# Mutating a helical minibinder against an AAA family ATPase

The starting design is a 63-residue minibinder with three helices, and its target is an AAA family ATPase from a Chloroflexota bacterium.

Target sequence: MPTIIVTGPVGVGKTTVAAEMGYLLVAKKQPVATVDFDQLTACYPRPTDDDRWGTKLGLMNLAALWKNYQAAGARRLIVARVIESRFELGGFRDAIPGADILLVRLRAVPATLQQRVRHRGQGVGMDWHLNRAVELAAEMDAHPVEDMLVETEGREPTTIAEDILQRAGWLNLREPRLSG

Starting binder: MSSKLTPKELADEIAERIFNDSKNSTPDEVLDAADEVAELLEEAGQDEVADLLQFIVWQSFFN

In silico complex, binder last:
């Protein structure tokens, strides 16, 4: 199952780029599902101490969603998620049987990350989250785990999405054929 | 005009103070601090504020 995980630091535009990738594949009539992983973890009550960050819950939800998306005809999956270690990919392989994961990291300069975090609003802890975005970006640069690195500075989301899909070989796919 | 914070407004204020006191803390340490304050709030009979605080701090780490 061809799967792209779009990763990168907070504020880099993971969800926006993943959505644009989905739109490009729709235009090419390529069956695809797109998922923002954070949407699979947000619930009340919050997850317990053995799943404090909701990763186990999110992976259970992803497995269920993928089963339904695949039954509906999807043949590719795009997931937006912060991934800091290749060890984390094991849960995605379990959730998506036979997954062939391409991990794509988006990168932008610290000032751009902070600008985007400010623009979207934070609710509480704005300064903390601005600093965290820069720290996470630096950690990812120091310990790269991606299969593909994509610079985003000064580029439109559609251009970035097209670049990713072209380099992944997804834009040269043939349309599914109806039997008969 | 208003002299009294709603539970959500109070939880937001407490969360902001936790983040301000946690500038060098990891995300896990921020959650630990929120859980400790939530326990004190529960002991004071402020369960609604405690639940909102824990959820608000936790939710801030997600898009």
């Amino acid at each position: 199952m061809p799967t792209i995980i779009v990763t990168g630091p907070v504020g880099v535009g993971k969800t926006t780029v993943a959505a644009e990738m989905g739109y490009l594949l729709v235009a090419k009539k390529q069956p695809v599902a797109t998922v923002d992983f954070d949407q699979l973890t947000a619930c009340y009550p919050r997850p317990t101490d053995d799943d404090r960050w909701g990763t186990k819950l999110g992976l259970m939800n992803l497995a269920a969603l993928w089963k339904n998306y695949q039954a509906a005809g999807a043949r590719r999956l795009i997931v937006a998620r912060v991934i800091e270690s290749r060890f984390e990919l094991g849960g995605f392989r379990d959730a998506i049987p036979g997954a062939d994961i391409l991990l794509v990291r988006l990168r932008a300069v610290p000032a751009t990350l902070q600008q985007r975090v400010r623009h979207r609003g934070q609710g509480v802890g704005m300064d903390w989250h601005l600093n965290r975005a820069v720290e996470l970006a630096a950690e990812m640069d120091a310990h790269p785990v991606e299969d593909m690195l994509v610079e985003t500075e000064g580029r439109e989301p559609t251009t970035i999405a097209e670049d990713i899909l072209q380099r992944a070989g997804w834009l040269n796919l043939r349309e599914p054929r109806l039997s008969g | 005009m208003s002299s009294k914070l709603t539970p959500k407004e109070l939880a937001d204020e407490i969360a902001e103070r936790i983040f301000n006191d946690s500038k060098n803390s990891t995300p896990d340490e921020v959650l630990d601090a929120a859980d400790e304050v939530a326990e004190l709030l529960e002991e004071a009979g402020q369960d609604e504020v405690a639940d909102l605080l824990q959820f608000i701090v936790w939710q801030s780490f997600f898009n």

Helix 1 lies along the target's V124, G125 and W128. Helix 2 rests on target W53 and W128 and offers acidic side chains to R46 and R52. Helix 3 brings aromatic rings to the target's Y44, W53 and H129, among others.

All structures and outcomes here come from computational prediction, and none is measured. Each step mutates the template, the best design so far.

## Step 1: A11G, S22N, S25G

According to the structural model, A11G, S22N and S25G leave binding essentially unaffected. Position 11 makes no steady contact either way. N22 keeps a backbone hydrogen bond to the target's W128 and G25 adds one, bonds that need no particular side chain. The template stays.

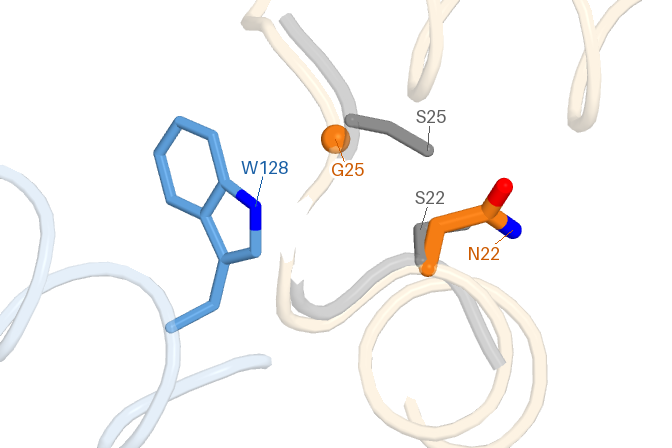
S22N and S25G near W128, with old side chains in gray, new ones in orange and target residues in blue. In every panel, a dashed line is a polar contact in that particular model; the description keeps to bonds found in a majority of the models.

## Step 2: F55W, W58F, N63Q

The binder with F55W, W58F and N63Q should bind about as avidly as the template, which is kept. The larger W55 spreads from target Y44 onto A42, C43 and R46. F58, lacking tryptophan's ring NH, loses a hydrogen bond to the target's R52 backbone, while Q63 trades hydrogen bonds for packing on Q122. Gains and losses may cancel.

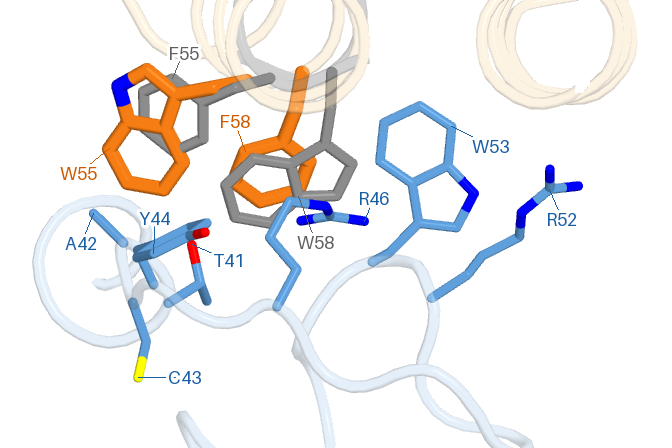
W58F and F55W beside target residues including Y44, R46 and R52.

## Step 3: S25G, F62K

S25G with F62K seems to leave predicted affinity intact, so neither is adopted. G25 only grazes target W128. K62 replaces ring packing on target D38 and W53 with hydrogen bonds to T41 and the W53 backbone, apparently an even exchange.

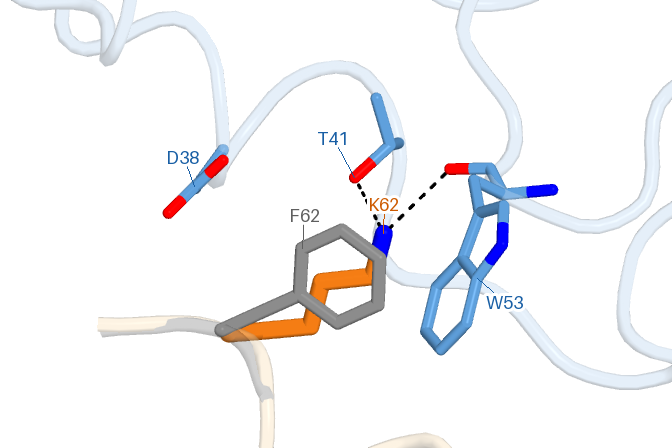
F62K with target D38, T41 and W53.

## Step 4: E16H, P27V, S60Q

In the model, E16H, P27V and S60Q decrease binding sharply and are discarded. In the template, E16 hydrogen-bonds to the target's G125 backbone, P27 sits against W53 and W128, and S60 bonds to Q122 and H129. The variant cannot be placed confidently, so its contacts offer no explanation.

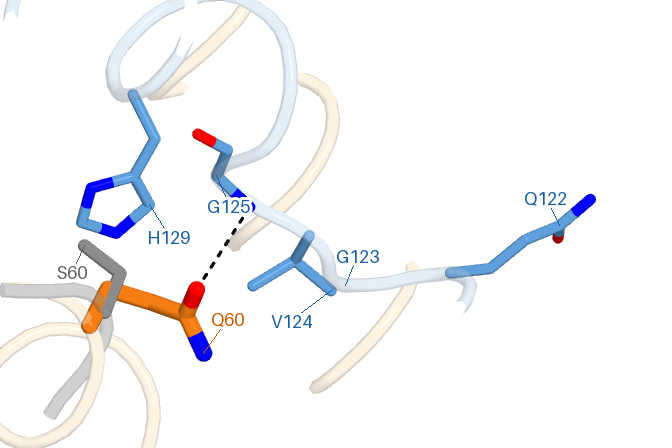
S60Q near target Q122 to G125 and H129.

## Step 5: D12R, F55W, N63Q

With D12R, F55W and N63Q, the binder should bind more avidly, and it becomes the template. The long R12 keeps contact with target V124 and reaches the G123 backbone. W55 covers target A42, C43 and Y44, while Q63 touches R120 and Q122. The contrast with step 2 suggests that adding R12, retaining W58, or both matter.

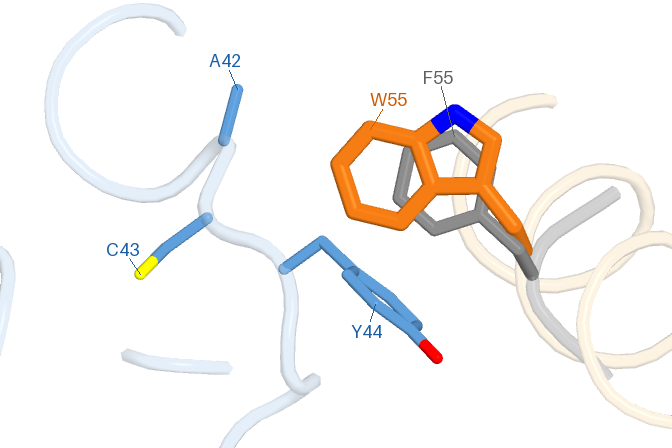
F55W against target A42, C43 and Y44.

## Step 6: P27T, D35E, S60N

P27T, D35E and S60N seem to diminish predicted affinity greatly and are dropped. T27 loses proline's contact with target R132, while E35 keeps both salt bridges. N60 gains hydrogen bonds, but neighboring F61 loses its contact with target H129. As in step 4, positions 27 and 60 change together, so either could be sensitive.

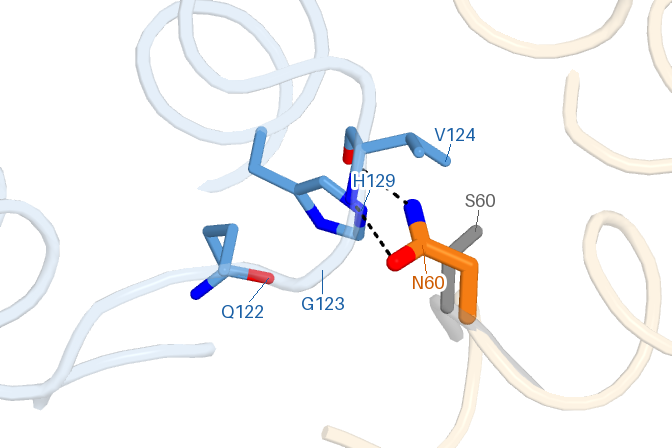
S60N among target Q122, G123, V124 and H129.

## Step 7: K23I, L40R

According to the model, K23I and L40R increase binding, and both enter the template. Where the loop lysine merely brushed target W128, I23 nestles against it and D127. A branched hydrocarbon suits an aromatic surface, making I23 the likelier contributor, though it is not tested alone. Position 40 has no steady target contact before or after.

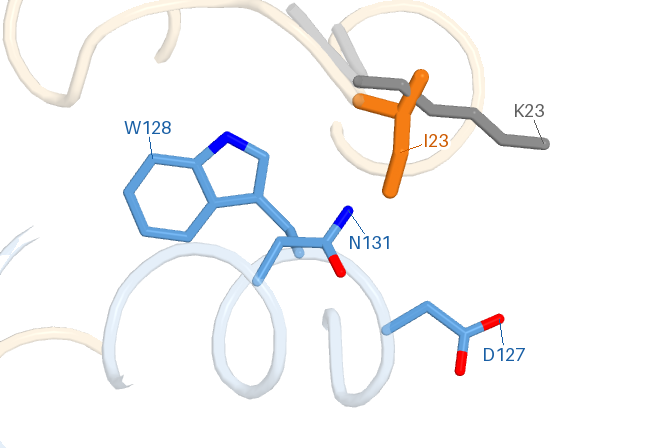
K23I beside target D127, W128 and N131.

## Step 8: F19K, V30I, L31F

The binder with F19K, V30I and L31F should bind far less avidly than the template, which stands. K19 adds hydrogen bonds but puts a charge where a ring covered target V124, G125 and W128, plausibly at a cost. I30 still touches W128. The bulkier F31 reaches target R46, and binder D35 loses its salt bridge to R52.

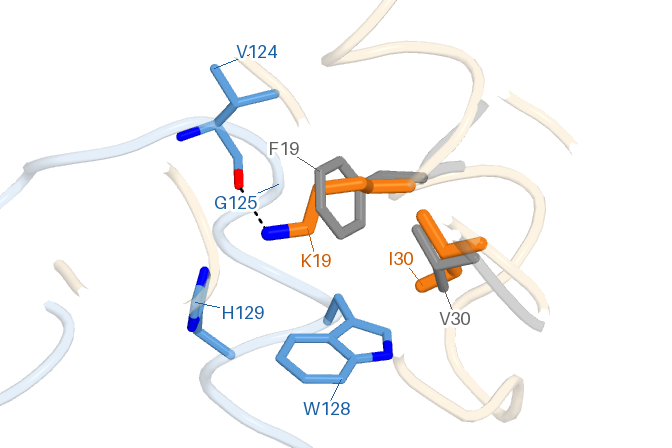
F19K and V30I with target V124, G125, W128 and H129.

## Step 9: L31K, D35N, F62L

L31K, D35N and F62L seem to leave modelled affinity intact, and the template is unchanged. K31 brings a positive charge near target R46 but hydrogen-bonds to the R52 backbone. Neutral N35 gives up both salt bridges, suggesting they are dispensable here. L62 shifts from target W53 to A42.

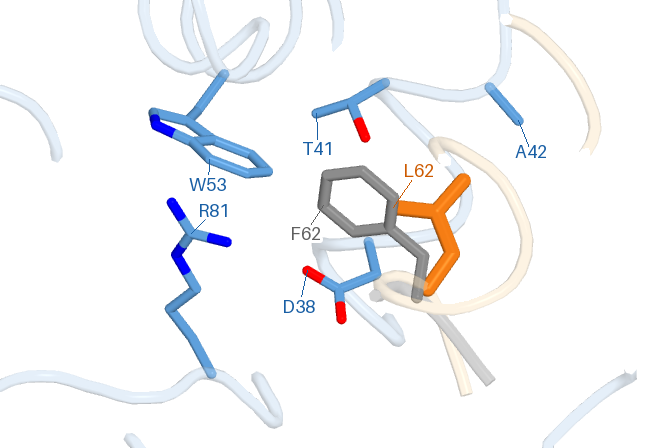
F62L near target D38, A42 and W53.

## Step 10: E16S, F19L, Q63M

The model has E16S, F19L and Q63M decreasing binding steeply, so they are set aside. The short S16 loses the hydrogen bond to the target's G125 backbone, and M63 no longer lies against Q122. L19 keeps the same neighbors but offers no flat ring to target W128, which may also count.

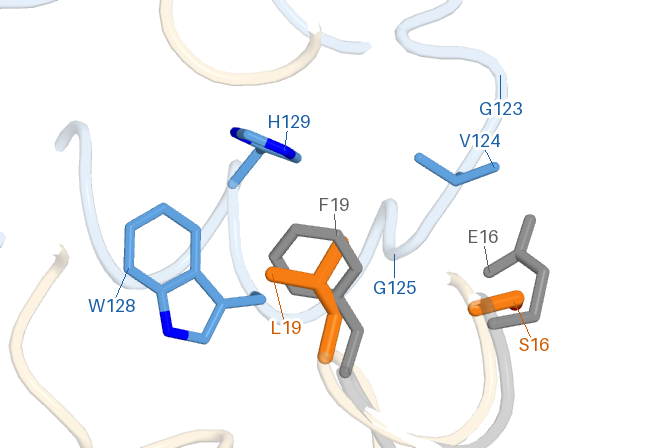
F19L and E16S along target G123 to G125, W128 and H129.

## Step 11: D32E, I56P, Q59S

A binder carrying D32E, I56P and Q59S should bind much less avidly, so the template holds. E32 loses the salt bridge to target R52, P56 loses contact with V124, and S59 touches Y44. Proline lacks the backbone NH a helix needs, so distortion of helix 3 is a likely cause.

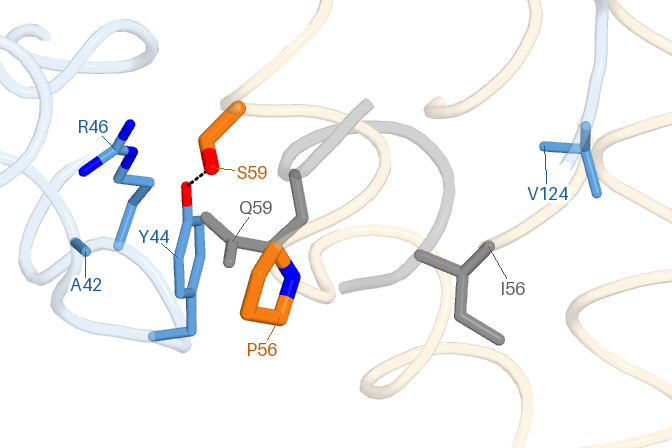
Q59S and I56P with target A42, Y44, R46 and V124.

## Step 12: S25M, F62L

S25M and F62L seem to make little difference to predicted affinity and are not kept. M25 preserves the backbone bond to target W128, while L62 leaves D38 and W53 for A42. Both positions appear tolerant.

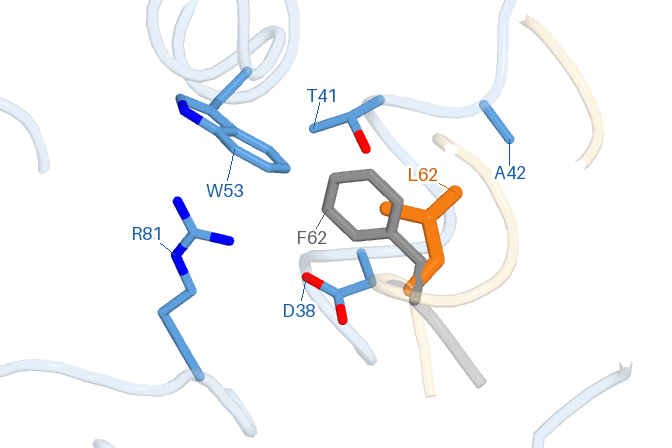
F62L beside target D38, T41, A42 and W53.

## Step 13: I23Y, D51I, W55F

According to the model, I23Y, D51I and W55F decrease binding, leaving the template in place. Y23 adds contact with target N131, but I51 cannot hydrogen-bond to Y44 as aspartate did. F55 only skims the target's A42 to Y44 stretch that tryptophan covered. A looser hold on this loop may explain the decline.

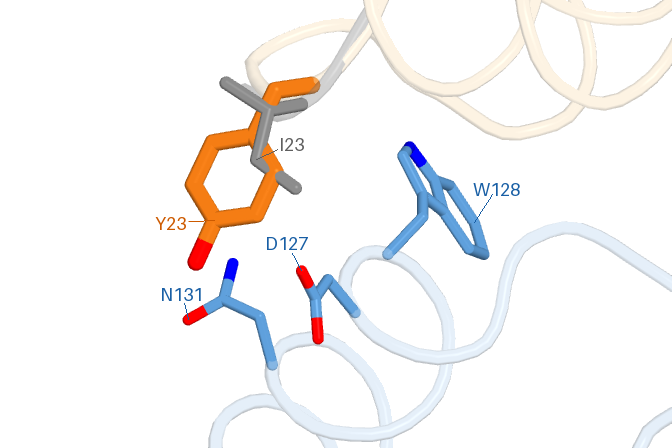
I23Y with target D127, W128 and N131.

## Step 14: D28F, L31W, W55S

With D28F, L31W and W55S, the binder should bind far less avidly, and none is retained. F28 forfeits a salt bridge to target R52 and a hydrogen bond to W53. The large W31 moves off those residues onto Y44 and R46, and the small S55 loses steady contact. Any of these could be costly.

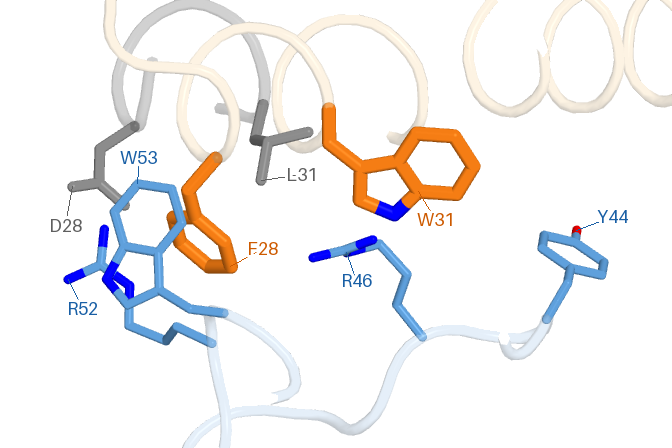
D28F and L31W near target Y44, R46, R52 and W53.

## Step 15: R12L, E16D, D35T

R12L, E16D and D35T seem to leave computed affinity about level, and the template remains. L12 loses the bond to target G123 but still touches V124, so arginine looks nonessential. D16 preserves the hydrogen bond to the target's G125 backbone. T35 sheds both salt bridges, echoing step 9.

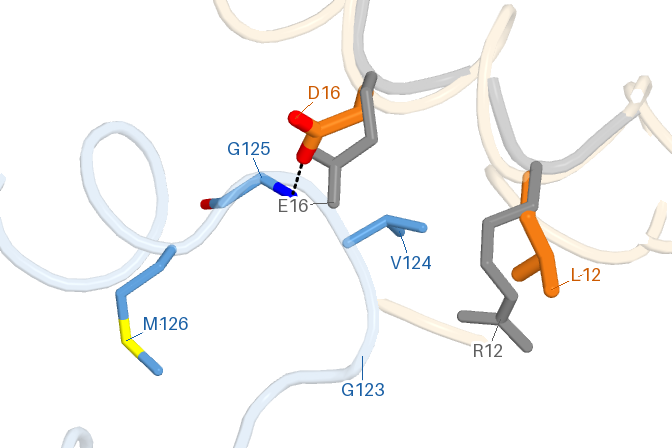
E16D and R12L along target G123 to M126.

## Step 16: F19Y, L31I, I56F

In the model, F19Y, L31I and I56F decrease binding and are not carried forward. All three keep their target neighbors, and Y19 adds a hydrogen bond to H129. Binder R12 does lose its packing on target V124, but the contacts give no clear explanation.

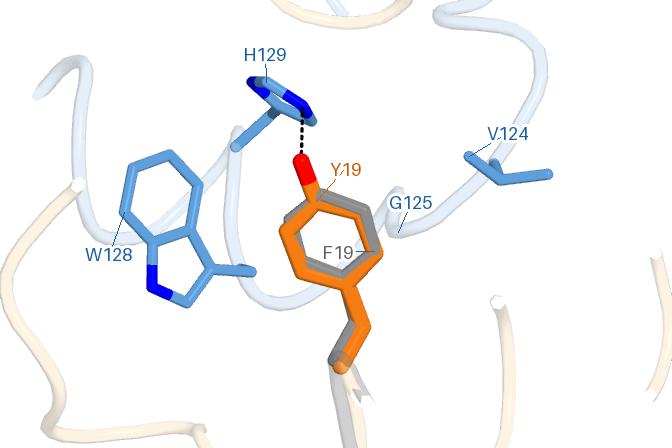
F19Y against target V124, G125, W128 and H129.

## Step 17: S22N, Q59M, F62K

The binder with S22N, Q59M and F62K should bind more avidly and becomes the template. N22 keeps the backbone bond to target W128. M59 settles onto A42, which glutamine only grazed, and K62 lies against D38 while hydrogen-bonding to T41 and Q39. S22N and F62K appeared in neutral steps earlier, hinting at the nonpolar M59, though only the combination is tested.

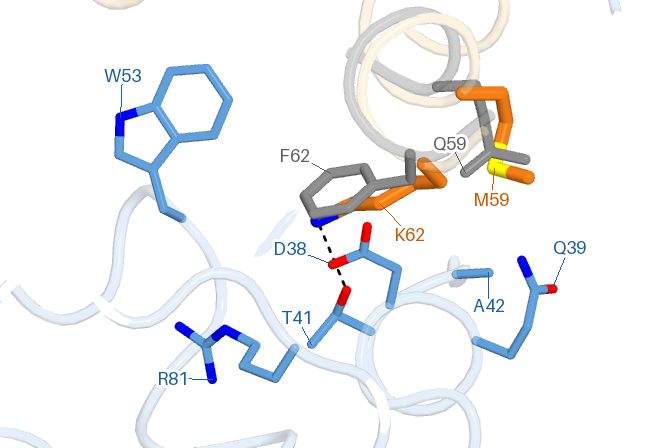
F62K and Q59M near target D38, Q39, T41 and A42.

## The final design

The best design comes from step 17 and carries D12R, S22N, K23I, L40R, F55W, Q59M, F62K and N63Q. Its interface is modelled confidently, and its predicted binding is far better than at the start.

Final binder: MSSKLTPKELAREIAERIFNDNINSTPDEVLDAADEVAERLEEAGQDEVADLLQWIVWMSFKQ

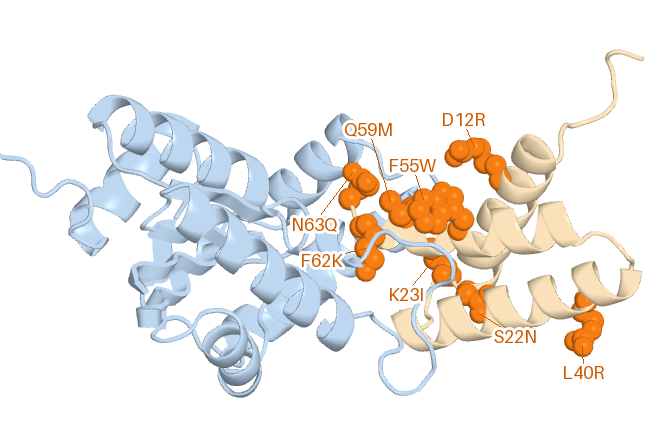
The final complex, with the target in pale blue, the binder in pale orange and mutated side chains as orange spheres.

## What this target wants

Because mutations came in groups, these preferences are inferences. The predictions favor nonpolar cover for the target's V124, W128 and W53, supplied by binder F19, I23, P27, I56 and F61. Along the target's T41 to P47, they favor large side chains: W55, W58 and M59.

The favored polar anchors are an acidic residue at binder position 16 for the target's G125 backbone, D28 and D32 for R52, D51 for Y44, and a small S60 for H129. Binder positions 12, 22, 25, 35 and 62 look more forgiving.

The predictions argue against proline within helix 3, shrinking W55, and aromatic bulk at position 31. Every variant replacing F19, or P27 and S60 together, also fares worse, even when it adds hydrogen bonds.